# Substitutions in a minibinder against a Streptomyces ATP-binding protein

The target was an ATP-binding protein from Streptomyces.

Target sequence: MTAQTIATRDEGELLLQSRFHAAVLARVRIEVDLHASMTTLTEQRRAHFVLAAHEVMCNAVRHGGGEGTLRLYRSADGVCCQVTDEGPGLSEDMIPRTLPSPDVSNGRGLWLVRELTDRLEIARHAAGTSITFAMGLDAA

Starting binder: MKRRREKRRRLFERLIKVLRYLLEDGGFNEEDKRFVIDLMKLIAAAFRGEDVEEVMEKLDVDPEEARSLKQIMRRVRRVFRKLQ

Here is the predicted structure of the unmutated complex.
């Protein structure tokens, strides 16, 4: 990954960038919620988006060395959240090949994000994991 | 246009509703609750066309929290202006 992630042209406007760890998850959730409220998402889809952000941040805290970075973007047709953890690094041999099954613990983690959002992408690399999810905006 | 003013009002009501819900959640510490209350005050000032910087000065917050509030309010004010 290049040192410069350009979001202003292809991914839309950066609304929020926040480094987080377990103690500040509630504050970051407040900020995500407020920014999502300034989009045309319906109340239900906004709540789903915020819950997805919480679950992905929790995943980063549990599996990514205790902290991560959340970036929130808005484009003309969508809102996108990317969470990058900078864990100890994983070889590709150690990276799980599949997402958690829906039948495991039912409704937790990345399975829930997949169910609640329009898109979920996971990028694993030696320096950590990047999880991106998105919602299409509703017509005003 | 009158349609923009209605959208601006609906946005304000939505923001306040979300912030009130967050206050009632019960899962936030006092510092986070204060942050939410301060946001409500600033958003109301921006909606009414009041001096947001003056209201910010009256808040008793540390510099880091003030920076966070200012960052959020830049976007809130921009969105309200676009719906003017």
């Amino acid at each position: 990954m290049t040192a410069q992630t350009i979001a202003t042209r292809d991914e839309g406007e950066l609304l929020l960038q926040s480094r987080f760890h377990a103690a500040v998850l509630a504050r970051v959730r407040i900020e995500v919620d407020l920014h999502a409220s300034m989009t045309t998402l319906t109340e239900q889809r906004r709540a789903h988006f915020v819950l997805a952000a919480h679950e992905v941040m929790c995943n980063a805290v549990r599996h990514g060395g205790g902290e991560g970075t959340l970036r929130l973007y808005r484009s003309a047709d969508g809102v996108c959240c990317q969470v990058t953890d900078e864990g100890p690094g994983l070889s590709e041999d150690m990276i799980p090949r599949t997402l958690p099954s829906p039948d495991v613990s039912n409704g937790r983690g990345l399975w829930l994000v997949r169910e609640l959002t329009d898109r979920l992408e996971i990028a694993r690399h030696a320096a950590g994991t990047s999880i991106t999810f998105a919602m299409g905006l509703d017509a005003a | 246009m009158k349609r923009r003013r209605e959208k601006r009002r609906r946005l304000f009501e939505r923001l306040i509703k979300v912030l009130r819900y967050l206050l009632e959640d019960g899962g936030f510490n006092e510092e986070d609750k204060r942050f939410v209350i301060d946001l409500m005050k600033l958003i109301a000032a921006a909606f009414r066309g009041e001096d947001v910087e003056e209201v910010m000065e009256k808040l008793d917050v540390d510099p880091e929290e003030a920076r966070s509030l200012k960052q959020i309010m830049r976007r809130v004010r921009r969105v309200f202006r676009k719906l003017q």

All structures were computed, and every effect on binding reflects a prediction model's judgment of the interface rather than a measurement.

## Val18Arg/Gly27Glu/Glu64Asp

The calculation favored Val18Arg/Gly27Glu/Glu64Asp over the starting binder, making it the running best. In the binder's first helix, Arg18 kept valine's packing against target Asp33 and added a salt bridge to it. Glu27, in the following loop, paired with target Arg29, while position 64 made no steady contact either way. The new charge pairs probably outweighed the losses, which included binder Lys17's salt bridge to target Glu43.

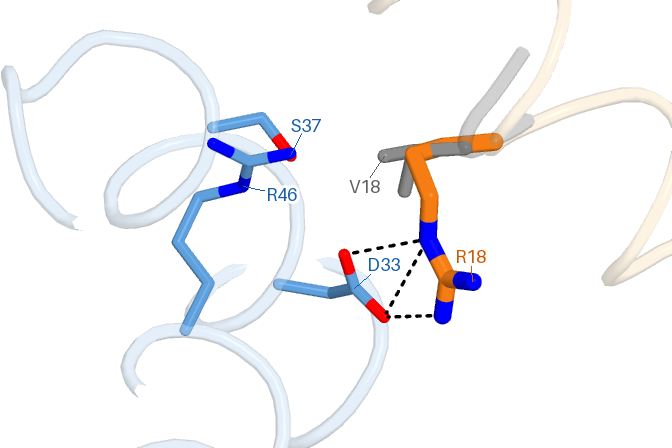
Val18Arg with target Asp33, Ser37 and Arg46, showing the old side chain in gray, the new one in orange and target residues in blue. The close-ups each come from a single predicted structure, whose polar contacts are dashed; the description keeps to bonds found in a majority of the models.

## Glu27Asp/Glu31Pro/Val36Glu

Glu27Asp/Glu31Pro/Val36Glu was strongly disfavored, and the model could not place it reliably. In the binder's second helix, Glu31 had made a backbone hydrogen bond to target Arg27, and Val36 had rested on target Ile30. Proline may have distorted that backbone, and glutamate is a poor partner for isoleucine.

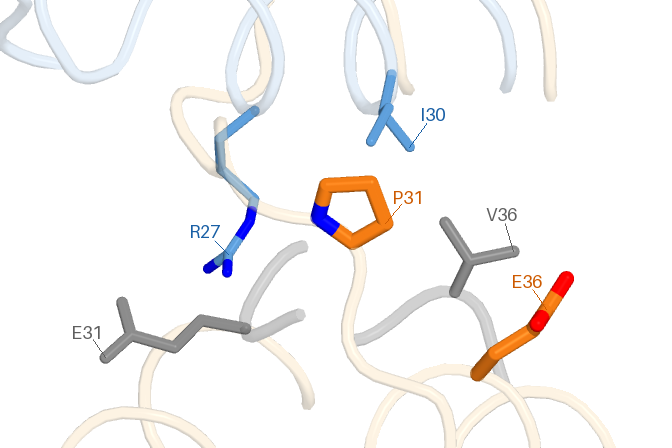
Glu31Pro and Val36Glu overlaid on the earlier design's pose, with target Arg27 and Ile30.

## Arg18Gln/Leu22Tyr/Asp32Met/Ile72Arg

The calculation weighed heavily against Arg18Gln/Leu22Tyr/Asp32Met/Ile72Arg, leaving its position on the target uncertain. It removed the charges that binder residues 18 and 32 had paired with target Asp33 and Arg27. It also put a charge where Ile72, in the fourth helix, had packed against target Glu31 and Leu34. Any of these could have contributed.

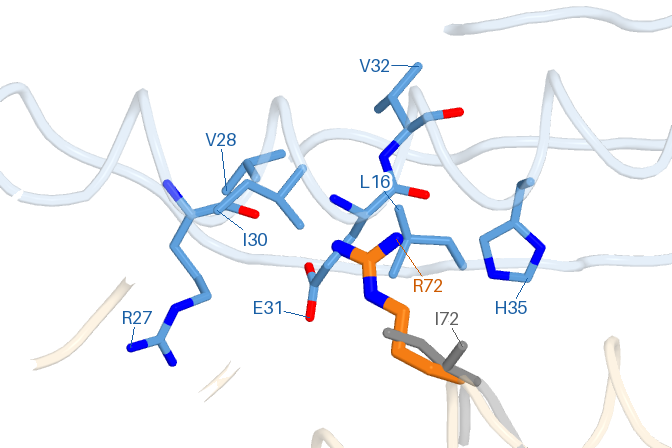
Ile72Arg superimposed on the earlier design's pose, with target Leu16, Arg27, Ile30, Glu31 and His35 among the residues drawn.

## Leu22Lys/Glu27His/Asp32Arg/Leu39Met

Leu22Lys/Glu27His/Asp32Arg/Leu39Met was disfavored by a wide margin. Binder Lys22 gained a salt bridge to target Asp33, and Met39 retained leucine's contact with target Leu34. However, binder positions 27 and 32 lost their salt bridges to target Arg29 and Arg27. The added charge pair apparently could not make up for removing acids from this basic patch.

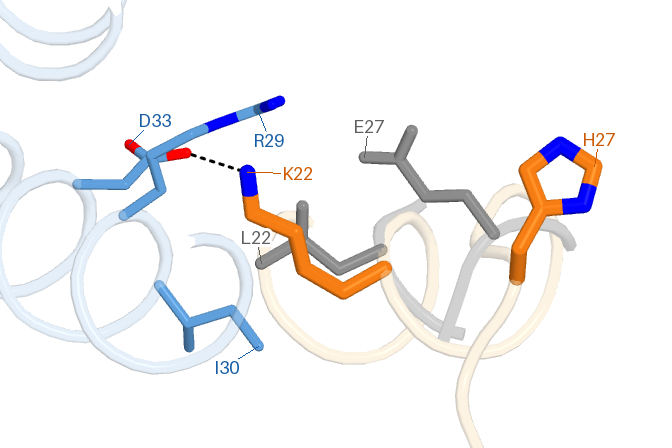
Leu22Lys and Glu27His beside target Arg29, Ile30 and Asp33.

## Arg14Tyr/Leu15Phe/Glu27Ile/Val79Ala

With Arg14Tyr/Leu15Phe/Glu27Ile/Val79Ala, the calculation turned sharply unfavorable and gave no dependable binding geometry. Binder Leu15 had nestled against target Leu34, Ser37 and Met38, a site that neighboring aromatic rings at 14 and 15 may have crowded. Ile27 also lacked the charge to pair with target Arg29.

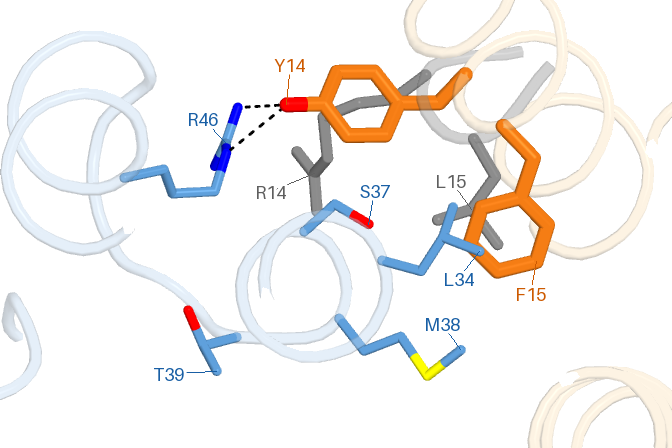
Arg14Tyr and Leu15Phe with target Leu34, Ser37, Met38, Thr39 and Arg46.

## Leu15Ser/Leu19Ile/Glu65Asp

Leu15Ser/Leu19Ile/Glu65Asp was also heavily disfavored, with no trustworthy placement. Both binder leucines had touched target Leu34, and Glu65 had reached target Arg27. Although two substitutions were conservative, serine offered little to replace leucine's hydrophobic surface, making it the likeliest cause.

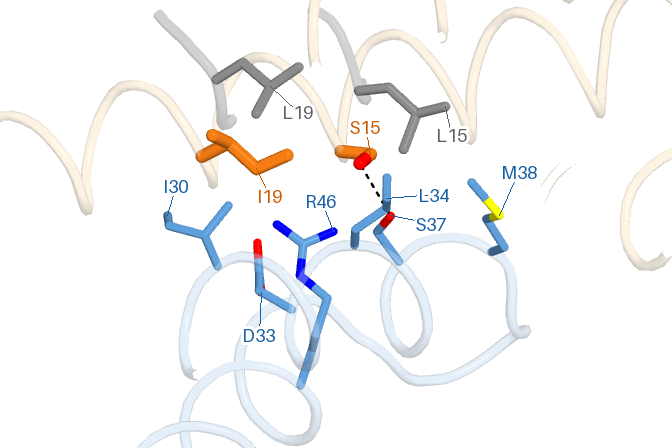
Leu15Ser and Leu19Ile near target Ile30, Asp33, Leu34, Ser37, Met38 and Arg46.

## Leu11Tyr/Leu15Ser/Arg18Glu/Glu27Ser

The calculation strongly disfavored Leu11Tyr/Leu15Ser/Arg18Glu/Glu27Ser and did not settle on an arrangement. Both binder leucines had packed against target Met38. Glu18 would have faced target Asp33 with a like charge, and Ser27 gave up the pairing with target Arg29, so both packing and electrostatics probably suffered.

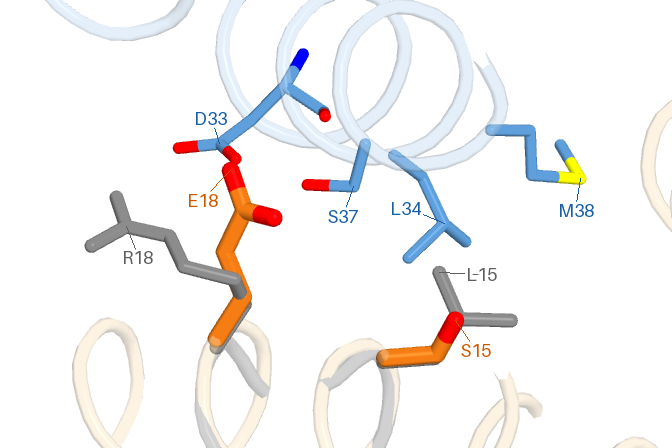
Arg18Glu and Leu15Ser laid over the earlier design's pose, with target Asp33, Leu34, Ser37 and Met38.

## Arg14Asp/Leu15Gln/Arg75Asn

Arg14Asp/Leu15Gln/Arg75Asn fell far behind the running best in the calculation. Binder Asp14 only grazed target Arg46 despite their opposite charges, and Gln15 touched target Leu34 but not Ser37 or Met38. In the fourth helix, Asn75 hydrogen-bonded to target His35 but lost arginine's contacts with target Glu13 and Leu15. Thinner packing plausibly contributed.

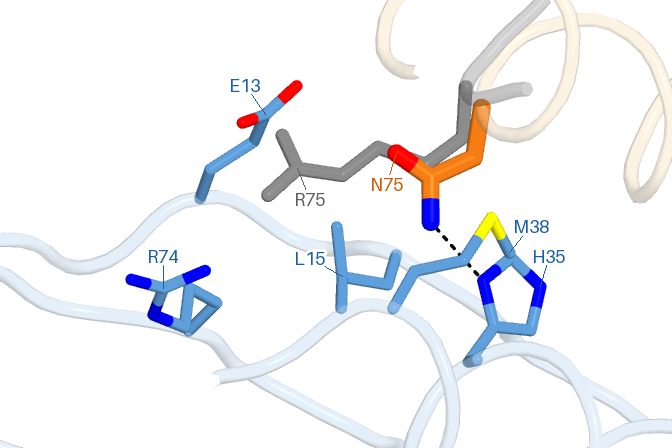
Arg75Asn with target Glu13, Leu15, His35, Met38 and Arg74.

## Phe28Ile/Asp32Trp/Val76Ile

Phe28Ile/Asp32Trp/Val76Ile was deeply disfavored. In the binder's loop, Ile28 lost the ring's packing against target Ala26 and Ile30. Trp32 spread across target Val24, Ala26 and Arg27 but could not form a salt bridge, while Ile76 stayed on target Met38. Added bulk at 32 seemed a poor exchange for the lost ring and charge.

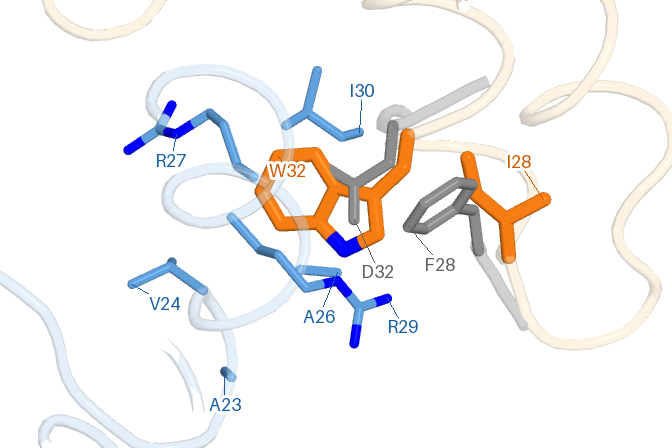
Asp32Trp and Phe28Ile with target Ala23, Val24, Ala26, Arg27, Arg29 and Ile30.

## Leu11Val/Leu15Glu/Leu22Val/Glu31Leu

The calculation came down firmly against Leu11Val/Leu15Glu/Leu22Val/Glu31Leu, and the modelled complex was unreliable. The variant shortened two side chains on the binder's first helix and placed an acid where its Leu15 had met target Leu34 and Met38. Burying a charge against those nonpolar residues would probably be costly.

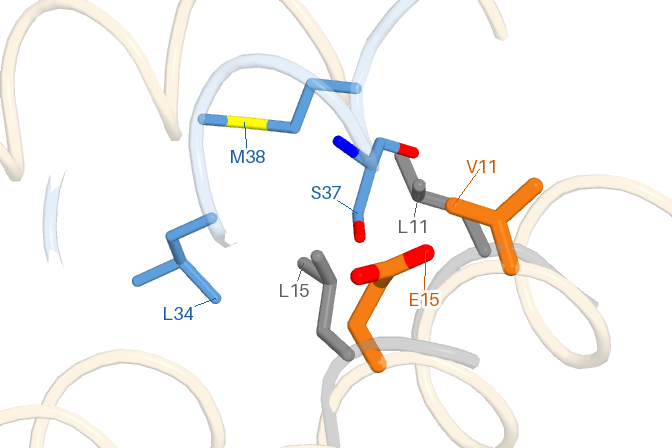
Leu15Glu and Leu11Val mapped onto the earlier design's pose, with target Leu34, Ser37 and Met38.

## Leu15Ala/Glu31Trp/Arg75Glu

Leu15Ala/Glu31Trp/Arg75Glu was disfavored by a large margin. Binder Ala15 scarcely reached leucine's former partners, and Trp31 merely brushed target Arg27, without the backbone hydrogen bond. Glu75 replaced a salt bridge to target Glu13 with a like-charge encounter. Lost packing and repulsion were both plausible causes.

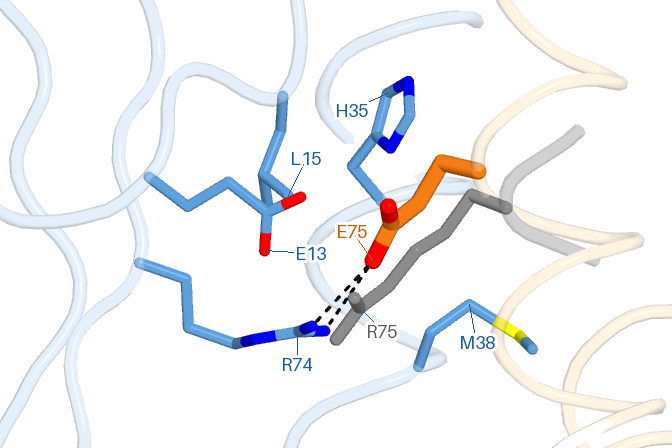
Arg75Glu beside target Glu13, Leu15, His35, Met38 and Arg74.

## Phe28Tyr/Arg48Ala/Met56Val/Glu65Ala

The calculation disfavored Phe28Tyr/Arg48Ala/Met56Val/Glu65Ala. Binder Tyr28 preserved the ring's packing on target Ala26 and Ile30, while Ala65 gave up the salt bridge to target Arg27. Positions 48 and 56 had no steady target contact before or after, so any effect they had was probably indirect.

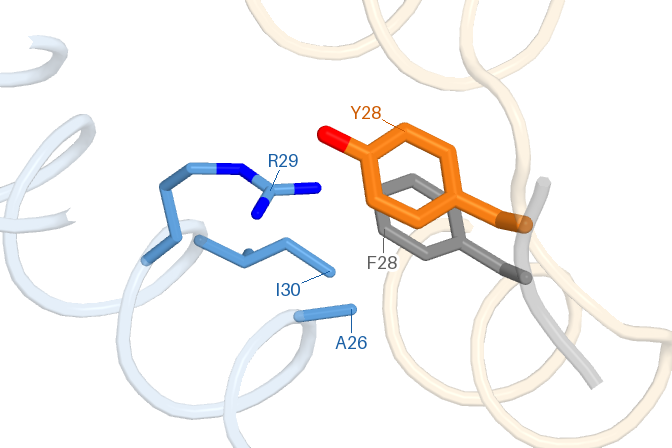
Phe28Tyr with target Ala26, Arg29 and Ile30.

## Arg14Ala/Tyr21Glu/Glu65Val

Arg14Ala/Tyr21Glu/Glu65Val was roughly neutral in the calculation, and the running best stayed. Binder Ala14 lost a hydrogen bond to the backbone of target Ser37 but removed a positive charge near target Arg46. Position 21 stayed clear of the target. Val65 could not pair with target Arg27, but binder Asp64 took over that salt bridge, perhaps compensating.

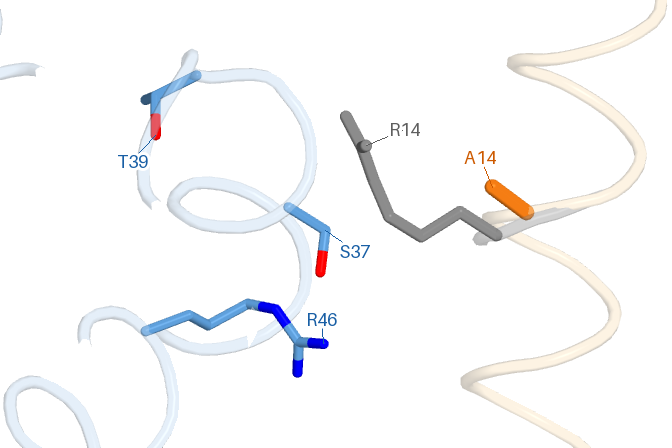
Arg14Ala with target Ser37, Thr39 and Arg46.

## Phe28Tyr/Glu65Ala/Ser68Gly/Arg75His

Phe28Tyr/Glu65Ala/Ser68Gly/Arg75His was favored by the calculation and became the running best. Binder His75 kept arginine's packing on target Leu15, His35 and Met38 and added a hydrogen bond to His35. It gave up the salt bridge to target Glu13 but also the like charge near target Arg74. Gly68, like serine, only skimmed target Glu31. Elsewhere, binder Gln71 gained a hydrogen bond to the backbone of target Gln17, and Glu27 lost its pairing with target Arg29.

Phe28Tyr and Glu65Ala had also appeared in a disfavored variant, so the difference lay in adding Ser68Gly/Arg75His, leaving out Arg48Ala/Met56Val, or both. His75 was a plausible contributor, though never tested alone.

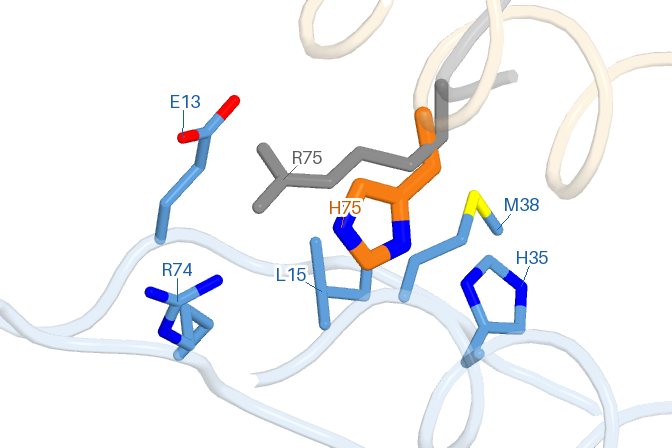
Arg75His with target Glu13, Leu15, His35, Met38 and Arg74.

## Arg18Lys/Leu19Arg/Phe35Tyr/Ala65Ile

Against the new running best, Arg18Lys/Leu19Arg/Phe35Tyr/Ala65Ile was disfavored. Binder Lys18 and Arg19 both paired with target Asp33, Tyr35 added a hydrogen bond to target Glu31, and Ile65 packed on target Arg27. These gains did not explain the outcome. Possible costs were the charge beside target Leu34 and the loss of binder Glu31's backbone hydrogen bond to target Arg27.

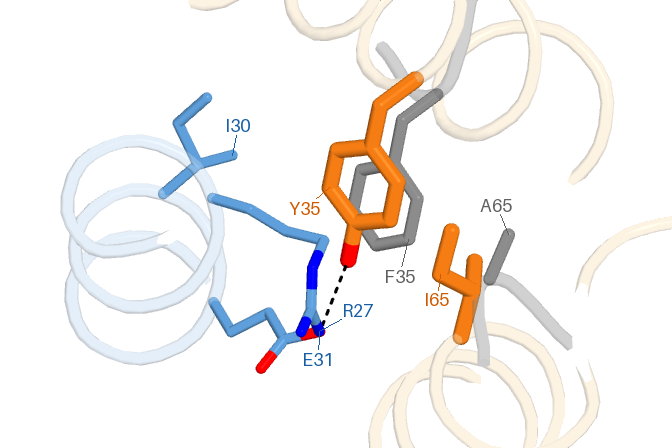
Phe35Tyr and Ala65Ile with target Arg27, Ile30 and Glu31.

## Leu15Ile/Leu19Phe/Asp32Leu/Phe35Trp

The calculation went against Leu15Ile/Leu19Phe/Asp32Leu/Phe35Trp. Binder Ile15 touched target Leu34 instead of Ser37 and Met38, while Phe19 and Trp35 kept their predecessors' partners. Leu32 packed against target Arg27 without a salt bridge, and binder Val36 lost target Ile30. Greater hydrophobic bulk apparently did not replace the earlier fit and charge pairing.

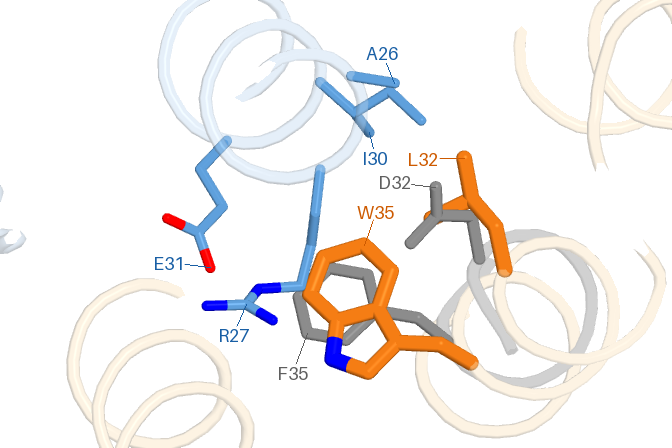
Phe35Trp and Asp32Leu with target Ala26, Arg27, Ile30 and Glu31.

## Arg14His/Ile43Val/Ile72Phe

Arg14His/Ile43Val/Ile72Phe was disfavored as well. Binder His14 kept the hydrogen bond to target Ser37's backbone, and Val43 lost a marginal contact with target Leu34. Phe72 reached target Met38 at the expense of target Glu31, while binder Leu39 came away from target Leu34. The larger ring may have disturbed the packing around it.

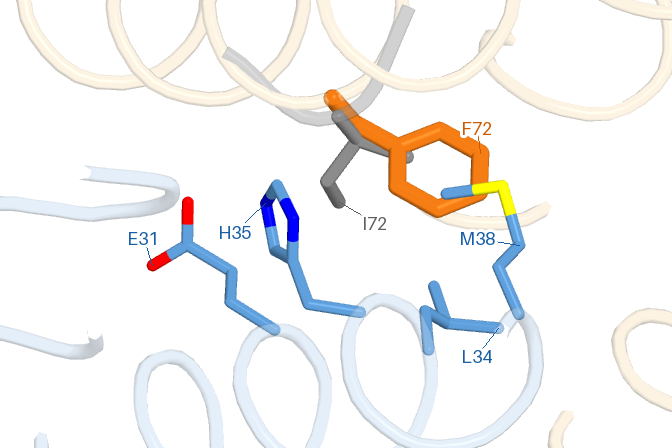
Ile72Phe with target Glu31, Leu34, His35 and Met38.

## Leu22Gln/Phe35Leu/Arg74Gln

For Leu22Gln/Phe35Leu/Arg74Gln, the calculation was unfavorable. Binder Gln22 gained a hydrogen bond to target Asp33, and position 74 lost only glancing contacts. Leu35 still touched target Arg27 but no longer target Ile30 or Glu31, suggesting that phenylalanine's broad face had been useful.

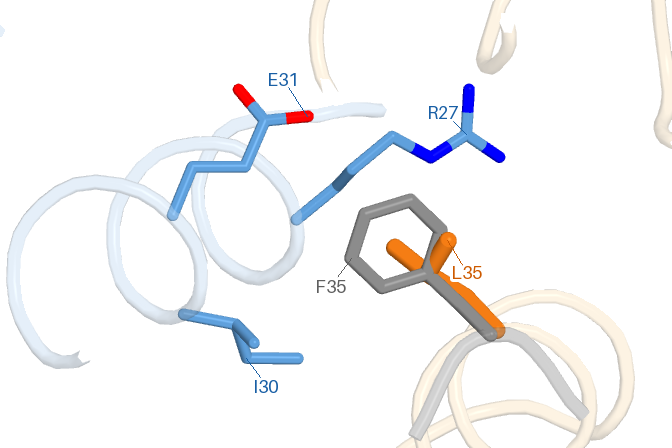
Phe35Leu with target Arg27, Ile30 and Glu31.

## Phe35Met/Gln71Asn/Ile72Thr

The calculation disfavored Phe35Met/Gln71Asn/Ile72Thr. Binder Met35 lost target Ile30, and the shorter Asn71 lost both the packing on target Leu16 and the hydrogen bond to target Gln17's backbone. Thr72 hydrogen-bonded to target Glu31 and His35 but left target Leu34. The new polar contacts seemingly did not repay these losses.

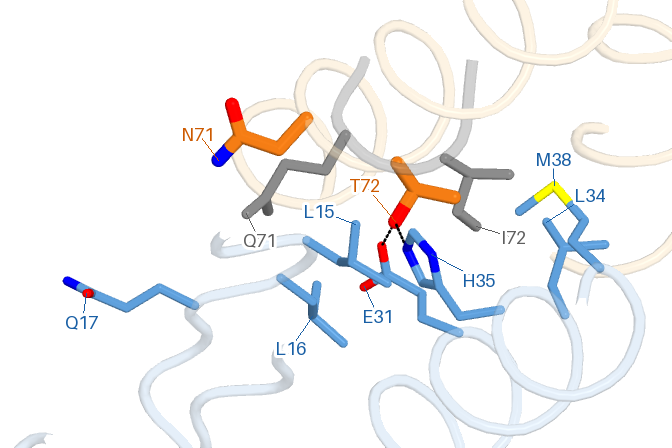
Ile72Thr and Gln71Asn with target Leu15, Leu16, Gln17, Glu31, Leu34, His35 and Met38.

## The final design

The best design carried Val18Arg/Gly27Glu/Phe28Tyr/Glu64Asp/Glu65Ala/Ser68Gly/Arg75His. The calculation favored it strongly over the start and modelled its interface with confidence.

Final binder: MKRRREKRRRLFERLIKRLRYLLEDGEYNEEDKRFVIDLMKLIAAAFRGEDVEEVMEKLDVDPDAARGLKQIMRHVRRVFRKLQ

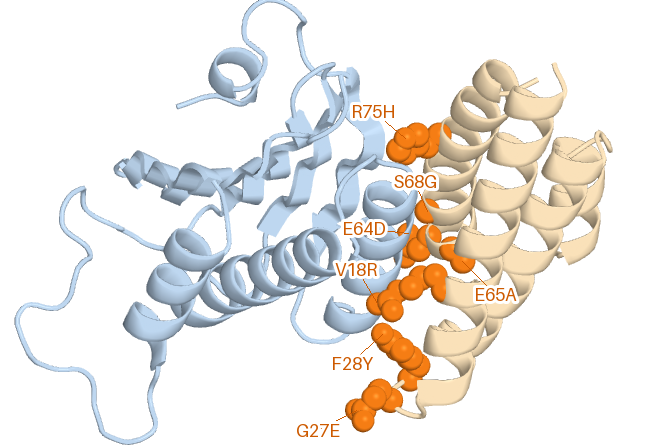
The whole final complex, with the target in pale blue, the binder in pale orange and side chains that differ from the start as orange spheres.

## What the predictions favored for this target

Because substitutions came in groups, the preferences at individual positions remained inferences. The predictions favored close nonpolar packing along target Ile30, Leu34 and Met38. The binder supplied aliphatic side chains at 15, 19, 36, 39, 72 and 76, and aromatic rings at 28 and 35. Every variant that replaced its Leu15, Phe35 or Ile72 was disfavored, even with another hydrophobic residue.

Around that surface, the predictions favored matched polar partners: binder Arg18 for target Asp33, binder Asp32 and the backbone of Glu31 for target Arg27, binder Gln71 for target Gln17's backbone, and binder His75 for target His35. Binder Arg78 also paired with target Glu13, though it was never varied. The salt bridges from binder positions 27 and 65 appeared dispensable.

The patterns to avoid were small or polar residues at binder position 15, acids facing target Asp33 or Glu13, loss of the acid at binder position 32, and extra hydrogen bonds or salt bridges gained at the expense of hydrophobic packing.